The target is a flavodoxin-like domain-containing protein from Trichococcus, possibly just one domain of it. The site is formed mostly by loops rich in aromatic side chains, and the binder is a nanobody.

Target sequence: MEIGIIVHSLTGNTLSVAERLQERLAADGHDVEIEQIKTIGEENTNENNSANIKLKSYPDPQAHDLLIIAGPVRGASASPVLKHYFSQVGQFENKPTLLFVTEFFPFPWMGGKNALKQMTALCEEHGADVIGSGVINWKNPRRERQIEDLLQQFSELAARMDQKIK

Starting binder sequence: QLQLVESGGGLVQPGGSLRLSCEASGFTFSSYPMGWYRQAPGKQRELVAFIFSNGTGGYADSVKGRFTISRDNAKNTVYLQMNSLRPEDTAIYYCAAFKVIGNEYTLYWGKGTPVTVSS

Predicted complex (target, then binder):
């Protein structure tokens, strides 16, 4: 099955999880591509207004059989870069979609759950079928367990979708 | 000079309510995420409620639906409204400020305010 991972990463934390997920899903026999979203210019200002953001590219959310979207939590919200991406892409009706966020603070209720709720709403507003999601808490002592649970969950969900497509 | 001063603790019966306050000084309060920790006798200190500078809050499962965190940036104050109190909520409650620098954070603590829930 063809799987696309669209990722925004500020410090490399989200990208590192996406790379582990790519490795796991490729070992499962899927064809997996990571498409990292990068801004034109420096990202360290402002983000008060996602309409002022410009990206080097806008990956097509319909390009693959299964879509994975990931980004860092910013102020208990989805990243402004991802919000901008959603404002610029068209509908991706019935696209099976998985979501994850990385969050600096140690517990999912410290912003990660709210960011996932926002991303889910944005995906569903574009017609997507969100079939799973997860939060990785970077300062959690059991972060590695969180990552392994995410890899396992997404591996199982991808396998189920691969059978449905066939 | 960074100071956090809790108040509002006391003795209350099960099912009762208390409102804790934490007055902050010596830093730019509106820029800091804030939280409430508690420490029961013989237990480790645990985070029970957290609030971002923009007022968005979150809760540990043990208190969700019963406790409400809020902040008033004009008064440099964070609050914890505790409803439907249970004996297991008995603890010293600590106000905390989260100073984030790079990929690390440091906690600054108040002295704590004791809460006893007993029938």
């Amino acid at each position: 099955m063809e799987i696309g991972i669209i990722v925004h990463s500020l410090t490399g934390n989200t990208l590192s999880v996406a790379e582990r997920l790519q490795e796991r899903l490729a070992a499962d026999g899927h064809d997996v591509e990571i498409e990292q979203i990068k801004t034109i210019g420096e990202e360290n200002t402002n983000e008060n207004n996602s309409a002022n953001i410009k990206l080097k590219s806008y990956p097509d959310p319909q390009a693959h059989d299964l879509l994975i979207i990931a980004g860092p939590v910013r102020g208990a919200s989805a990243s402004p870069v991802l919000k901008h991406y959603f404002s610029q892409v068209g509908q991706f009706e019935n696209k099976p979609t998985l979501l994850f966020v990385t969050e600096f603070f140690p517990f999912p209720w410290m912003g990660g759950k709210n960011a996932l709720k926002q991303m889910t709403a944005l995906c569903e507003e574009h017609g997507a079928d969100v079939i799973g999601s997860g939060v990785i808490n970077w300062k959690n002592p059991r972060r590695e367990r969180q990552i392994e649970d995410l890899l396992q969950q997404f591996s199982e969900l991808a396998a189920r979708m691969d059978q449905k497509i066939k | 000079q960074l100071q956090l001063v809790e108040s509002g603790g006391g003795l209350v019966q099960p099912g009762g309510s208390l409102r804790l306050s934490c007055e902050a000084s010596g830093f730019t309060f509106s820029s800091y995420p804030m939280g409430w920790y508690r420490q029961a006798p013989g237990k480790q200190r645990e985070l029970v409620a957290f609030i971002f500078s923009n007022g968005t809050g979150g809760y540990a499962d043990s208190v969700k639906g019963r406790f409400t965190i809020s902040r008033d940036n004009a008064k440099n104050t964070v609050y914890l409204q505790m409803n439907s109190l249970r004996p297991e909520d008995t603890a010293i409650y600590y106000c905390a400020a989260f100073k984030v620098i790079g990929n690390e954070y440091t906690l600054y603590w108040g002295k704590g305010t004791p809460v006893t829930v007993s029938s």

Every structure and every effect on binding described here comes from computation, not from experiment.

At the start, the binder's framework residues L47 and A60 rest against target W109, with L47 also reaching F107 and M110. In CDR2, F50 meets target F105, W109 and M110, while F52 and T56 lie against target A76. CDR3 spans target F104, F105, P106, M110 and K139. Each round edits the template, meaning the best design so far, and is compared with it.

In round 1, P to E at position 33 of CDR1 is predicted to be highly detrimental to binding. The proline only grazes target F105, and the glutamate variant cannot be placed reliably on the target. A charge may be unwelcome beside that ring, or the loop may need proline's rigidity.

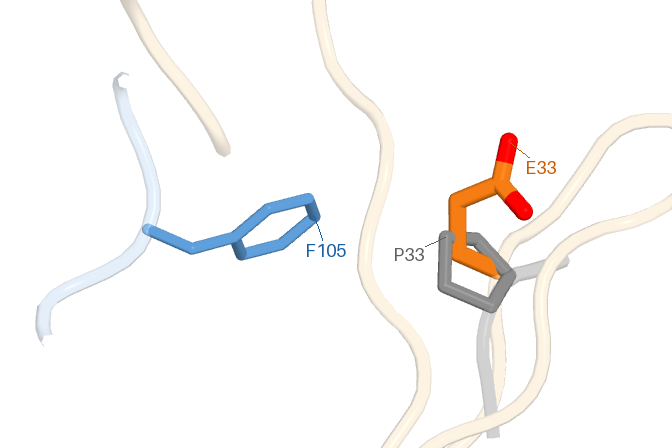
P to E at position 33 beside target F105, with the old side chain gray, the new one orange and the target blue. These views use one predicted model apiece and draw its polar contacts as dashes; only those that persist from model to model count as bonds in the text.

Round 2's variant, F to N at position 98 of CDR3, performs far worse than the template in the prediction. The phenylalanine lies against target F105 and M110, whereas asparagine yields no dependable model of the complex. A small polar amide is probably a poor partner for these hydrophobic side chains.

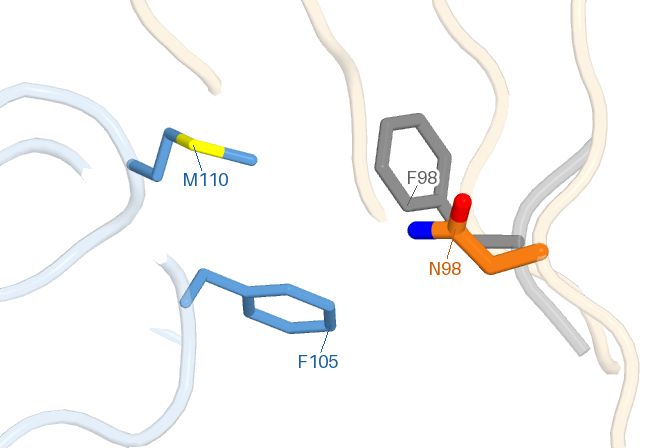
F to N at position 98, overlaid on the template's pose, with target F105 and M110.

Round 3, G to F at position 58 of CDR2, weakens predicted binding. The glycine makes only glancing contact with target W109, and the variant's placement is uncertain. A bulky, rigid ring may not fit the space available here.

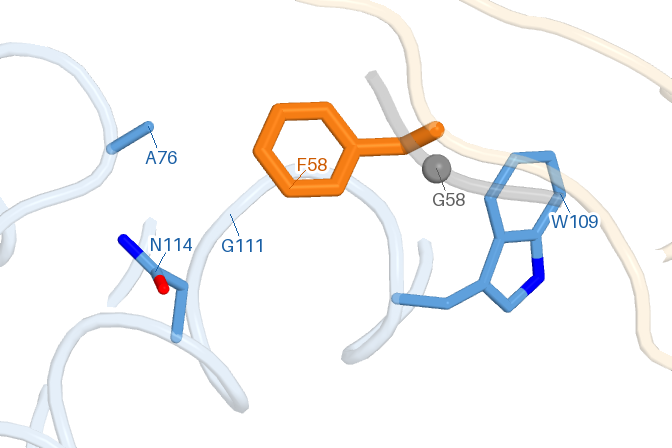
G to F at position 58, with target A76, W109, G111 and N114.

After Y to W at position 105 of CDR3 in round 4, the binder is expected to bind more loosely. The tyrosine touches target F104, F105, P106 and K139. Tryptophan gives no trustworthy arrangement, suggesting that being aromatic is not enough and that ring shape or the hydroxyl matters.

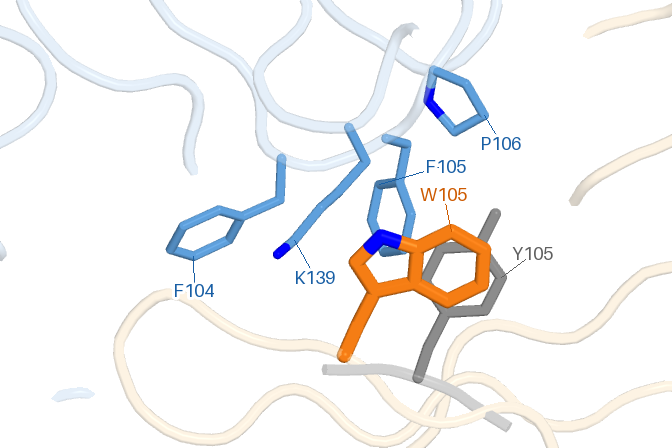
Y to W at position 105, with target F104, F105, P106 and K139.

Round 5 combines F to M at position 98 with V to Y at position 100, which is predicted to make the binder far inferior to the template. Binder F98 and V100 both contact target F105, with F98 also meeting M110 and V100 meeting F104. The variant has no reliable placement, and the loss cannot be assigned to either edit alone.

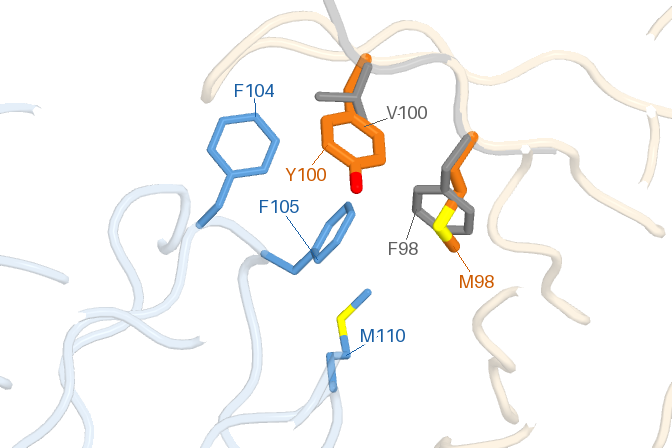
F to M at position 98 and V to Y at position 100, overlaid on the template's pose, with target F104, F105 and M110.

In round 6, F to W at position 98 lowers predicted affinity. The model cannot settle on an arrangement to replace phenylalanine's packing against target F105 and M110. Since asparagine also loses here, and by more, the position seems to prefer a hydrophobic side chain of about phenylalanine's size.

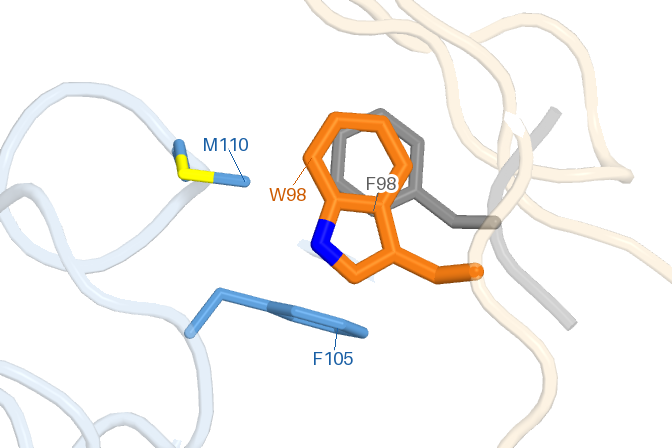
F to W at position 98, with target F105 and M110.

Applied in round 7, V to P at position 100 is predicted to be very harmful to binding. Valine sits against target F104 and F105, while the proline variant's contacts are uncertain. Proline restricts the backbone and removes an amide hydrogen, so it may distort CDR3.

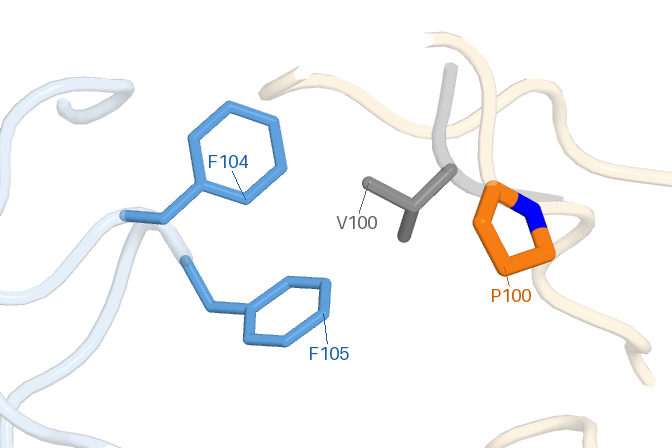
V to P at position 100, overlaid on the template's pose, with target F104 and F105.

Round 8's variant, F to Q at position 52 of CDR2, performs far better in the prediction and becomes the template. Phenylalanine contacts target A76, F105, M110 and G111. Glutamine instead lies against target G75 and A76, and binder N54 gains a hydrogen bond to the backbone of G75. A slimmer, polar side chain may let CDR2 settle against this loop, which would outweigh the lost hydrophobic contact.

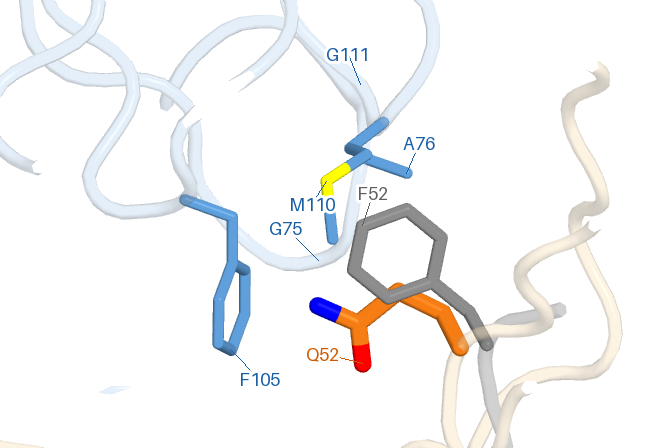
F to Q at position 52, with target G75, A76, F105, M110 and G111.

Round 9, E to D at position 104 together with Y to D at position 105, greatly weakens predicted binding. In the template, binder E104 forms a salt bridge with target K139, next to the broad contact made by Y105. The variant cannot be positioned with confidence. The shorter acid, the missing ring or both could be responsible.

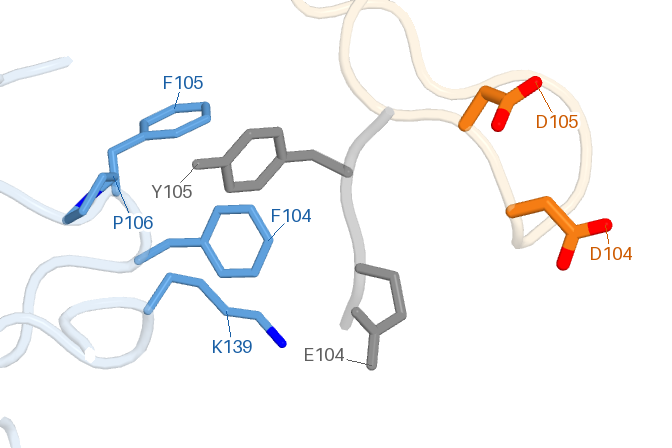
E to D at position 104 and Y to D at position 105, overlaid on the template's pose, with target F104, F105, P106 and K139.

After Y to S at position 105 in round 10, the binder is expected to bind much more loosely. No convincing complex emerges. Serine keeps a hydroxyl but probably cannot replace the ring's contact with target F104, F105, P106 and K139.

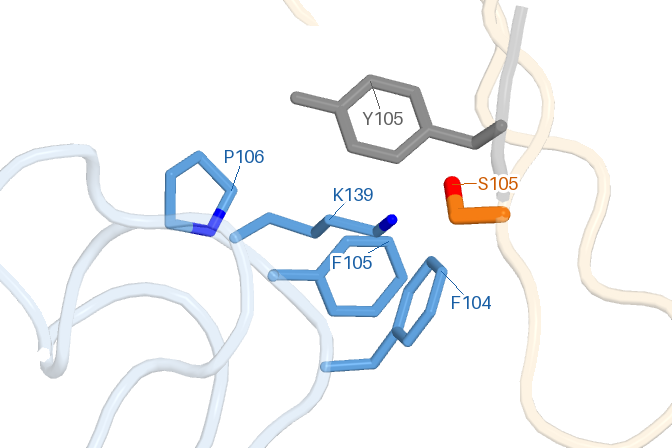
Y to S at position 105, with target F104, F105, P106 and K139.

In round 11, Y to F at position 59 of CDR2 leaves predicted binding on par with the template, and the edit is not kept. Either ring just brushes target W109, so the hydroxyl appears to contribute little.

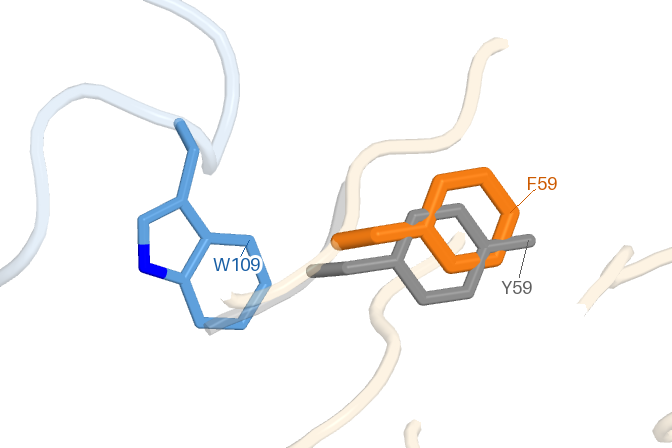
Y to F at position 59, with target W109.

Round 12 pairs Y to S at position 59 with F to M at position 98, and this sharply lowers computed affinity. Position 59 stays at the fringe of target W109. Methionine keeps the contact with target F105 but loses the one with M110. That loss is a plausible cause, though neither edit is tested alone.

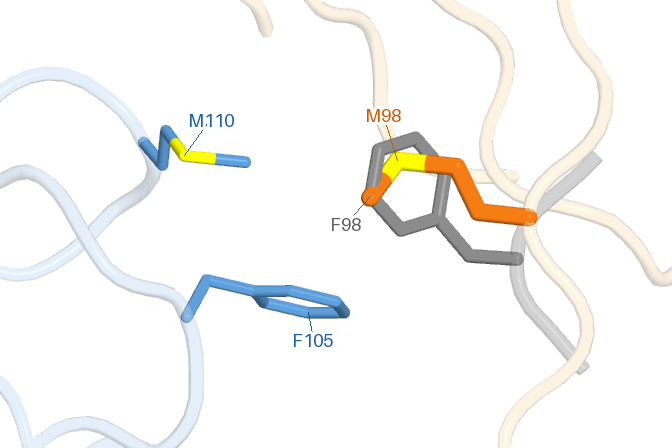
F to M at position 98, with target F105 and M110.

In round 13, Y to V at position 59 is predicted to be beneficial for binding, and it joins Q52 in the template. Valine, like tyrosine, hardly reaches target W109, so the contacts do not explain the gain.

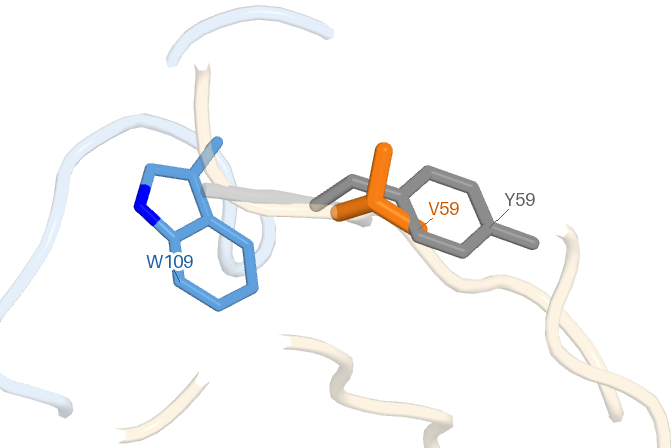
Y to V at position 59, with target W109.

Round 14's variant, Y to G at position 105, is predicted to perform far worse than the template. Glycine leaves no side chain to meet target F104, F105, P106 and K139, and the binding arrangement becomes uncertain. Added loop flexibility may compound the lost packing.

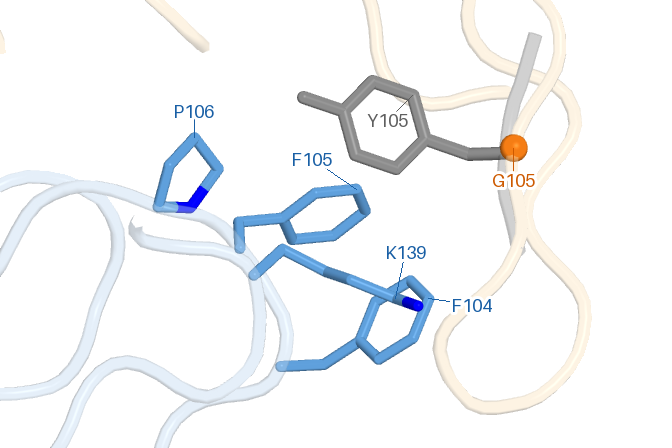
Y to G at position 105, overlaid on the template's pose, with target F104, F105, P106 and K139.

Round 15, N to E at position 103 of CDR3, weakens modelled binding. Asparagine makes a backbone hydrogen bond to target K139. Glutamate instead hydrogen-bonds to target T11 and N13, lies against T11 and F104, and forms a salt bridge with R74. Elsewhere, binder T56 gains contact with target N114, but binder V100 loses target F105 and binder Y105 loses target K139. The new polar contacts apparently do not repay the disturbance to the existing interface.

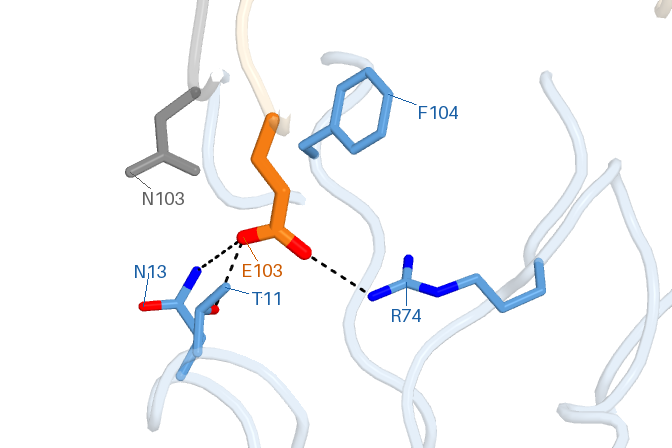
N to E at position 103, with the template overlaid on the variant's pose, beside target T11, N13, R74 and F104.

After T to I at position 56 and G to L at position 58 in round 16, the binder is expected to bind tighter, and both edits are kept. Isoleucine retains threonine's contact with target A76. Leucine reaches target W109 and M110, where glycine only skims W109, although binder L47 loses contact with target F107. Leucine may fill this hydrophobic space more comfortably than the phenylalanine of round 3, but the gain can only be credited to the pair.

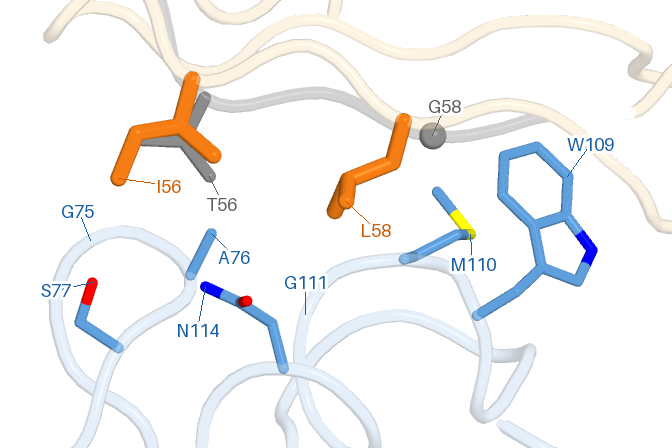
T to I at position 56 and G to L at position 58, with target residues including A76, W109 and M110.

The best design overall carries F to Q at position 52, T to I at position 56, G to L at position 58 and Y to V at position 59, all in CDR2. It is predicted to bind far better than the starting binder, and its interface is modelled with confidence.

Final binder sequence: QLQLVESGGGLVQPGGSLRLSCEASGFTFSSYPMGWYRQAPGKQRELVAFIQSNGIGLVADSVKGRFTISRDNAKNTVYLQMNSLRPEDTAIYYCAAFKVIGNEYTLYWGKGTPVTVSS

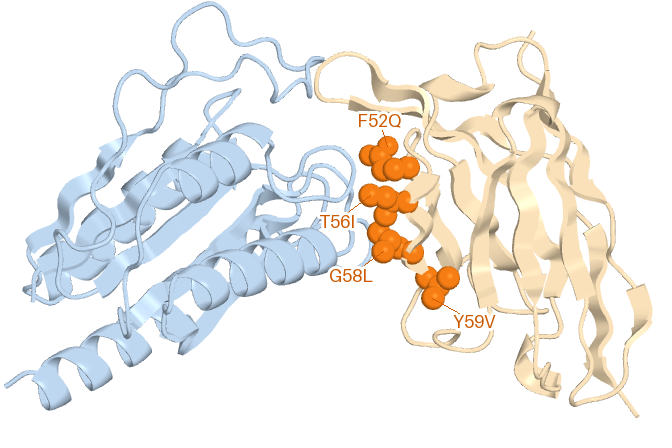
The whole final complex, with the target pale blue, the binder pale orange and the side chains that differ from the start as orange spheres.

The predictions favor a binder that covers the target's hydrophobic patch of F104, F105, P106, W109 and M110 with closely fitting side chains. In CDR3, that means phenylalanine at 98, valine at 100 and tyrosine at 105, while N103 and E104 hold target K139 through a backbone hydrogen bond and a salt bridge. Binder L47, F50 and A60 supply nonpolar contact around target W109. In CDR2, the predictions prefer glutamine at 52 beside target G75 and A76, with binder N54 bonding to the target backbone, along with the aliphatic pair I56 and L58 and a valine at 59.

They disfavor glutamate at binder positions 33 and 103, phenylalanine at 58, proline at 100, and either tryptophan or a small side chain at 98 or 105. Against this target, fit appears to matter more than bulk or additional contacts.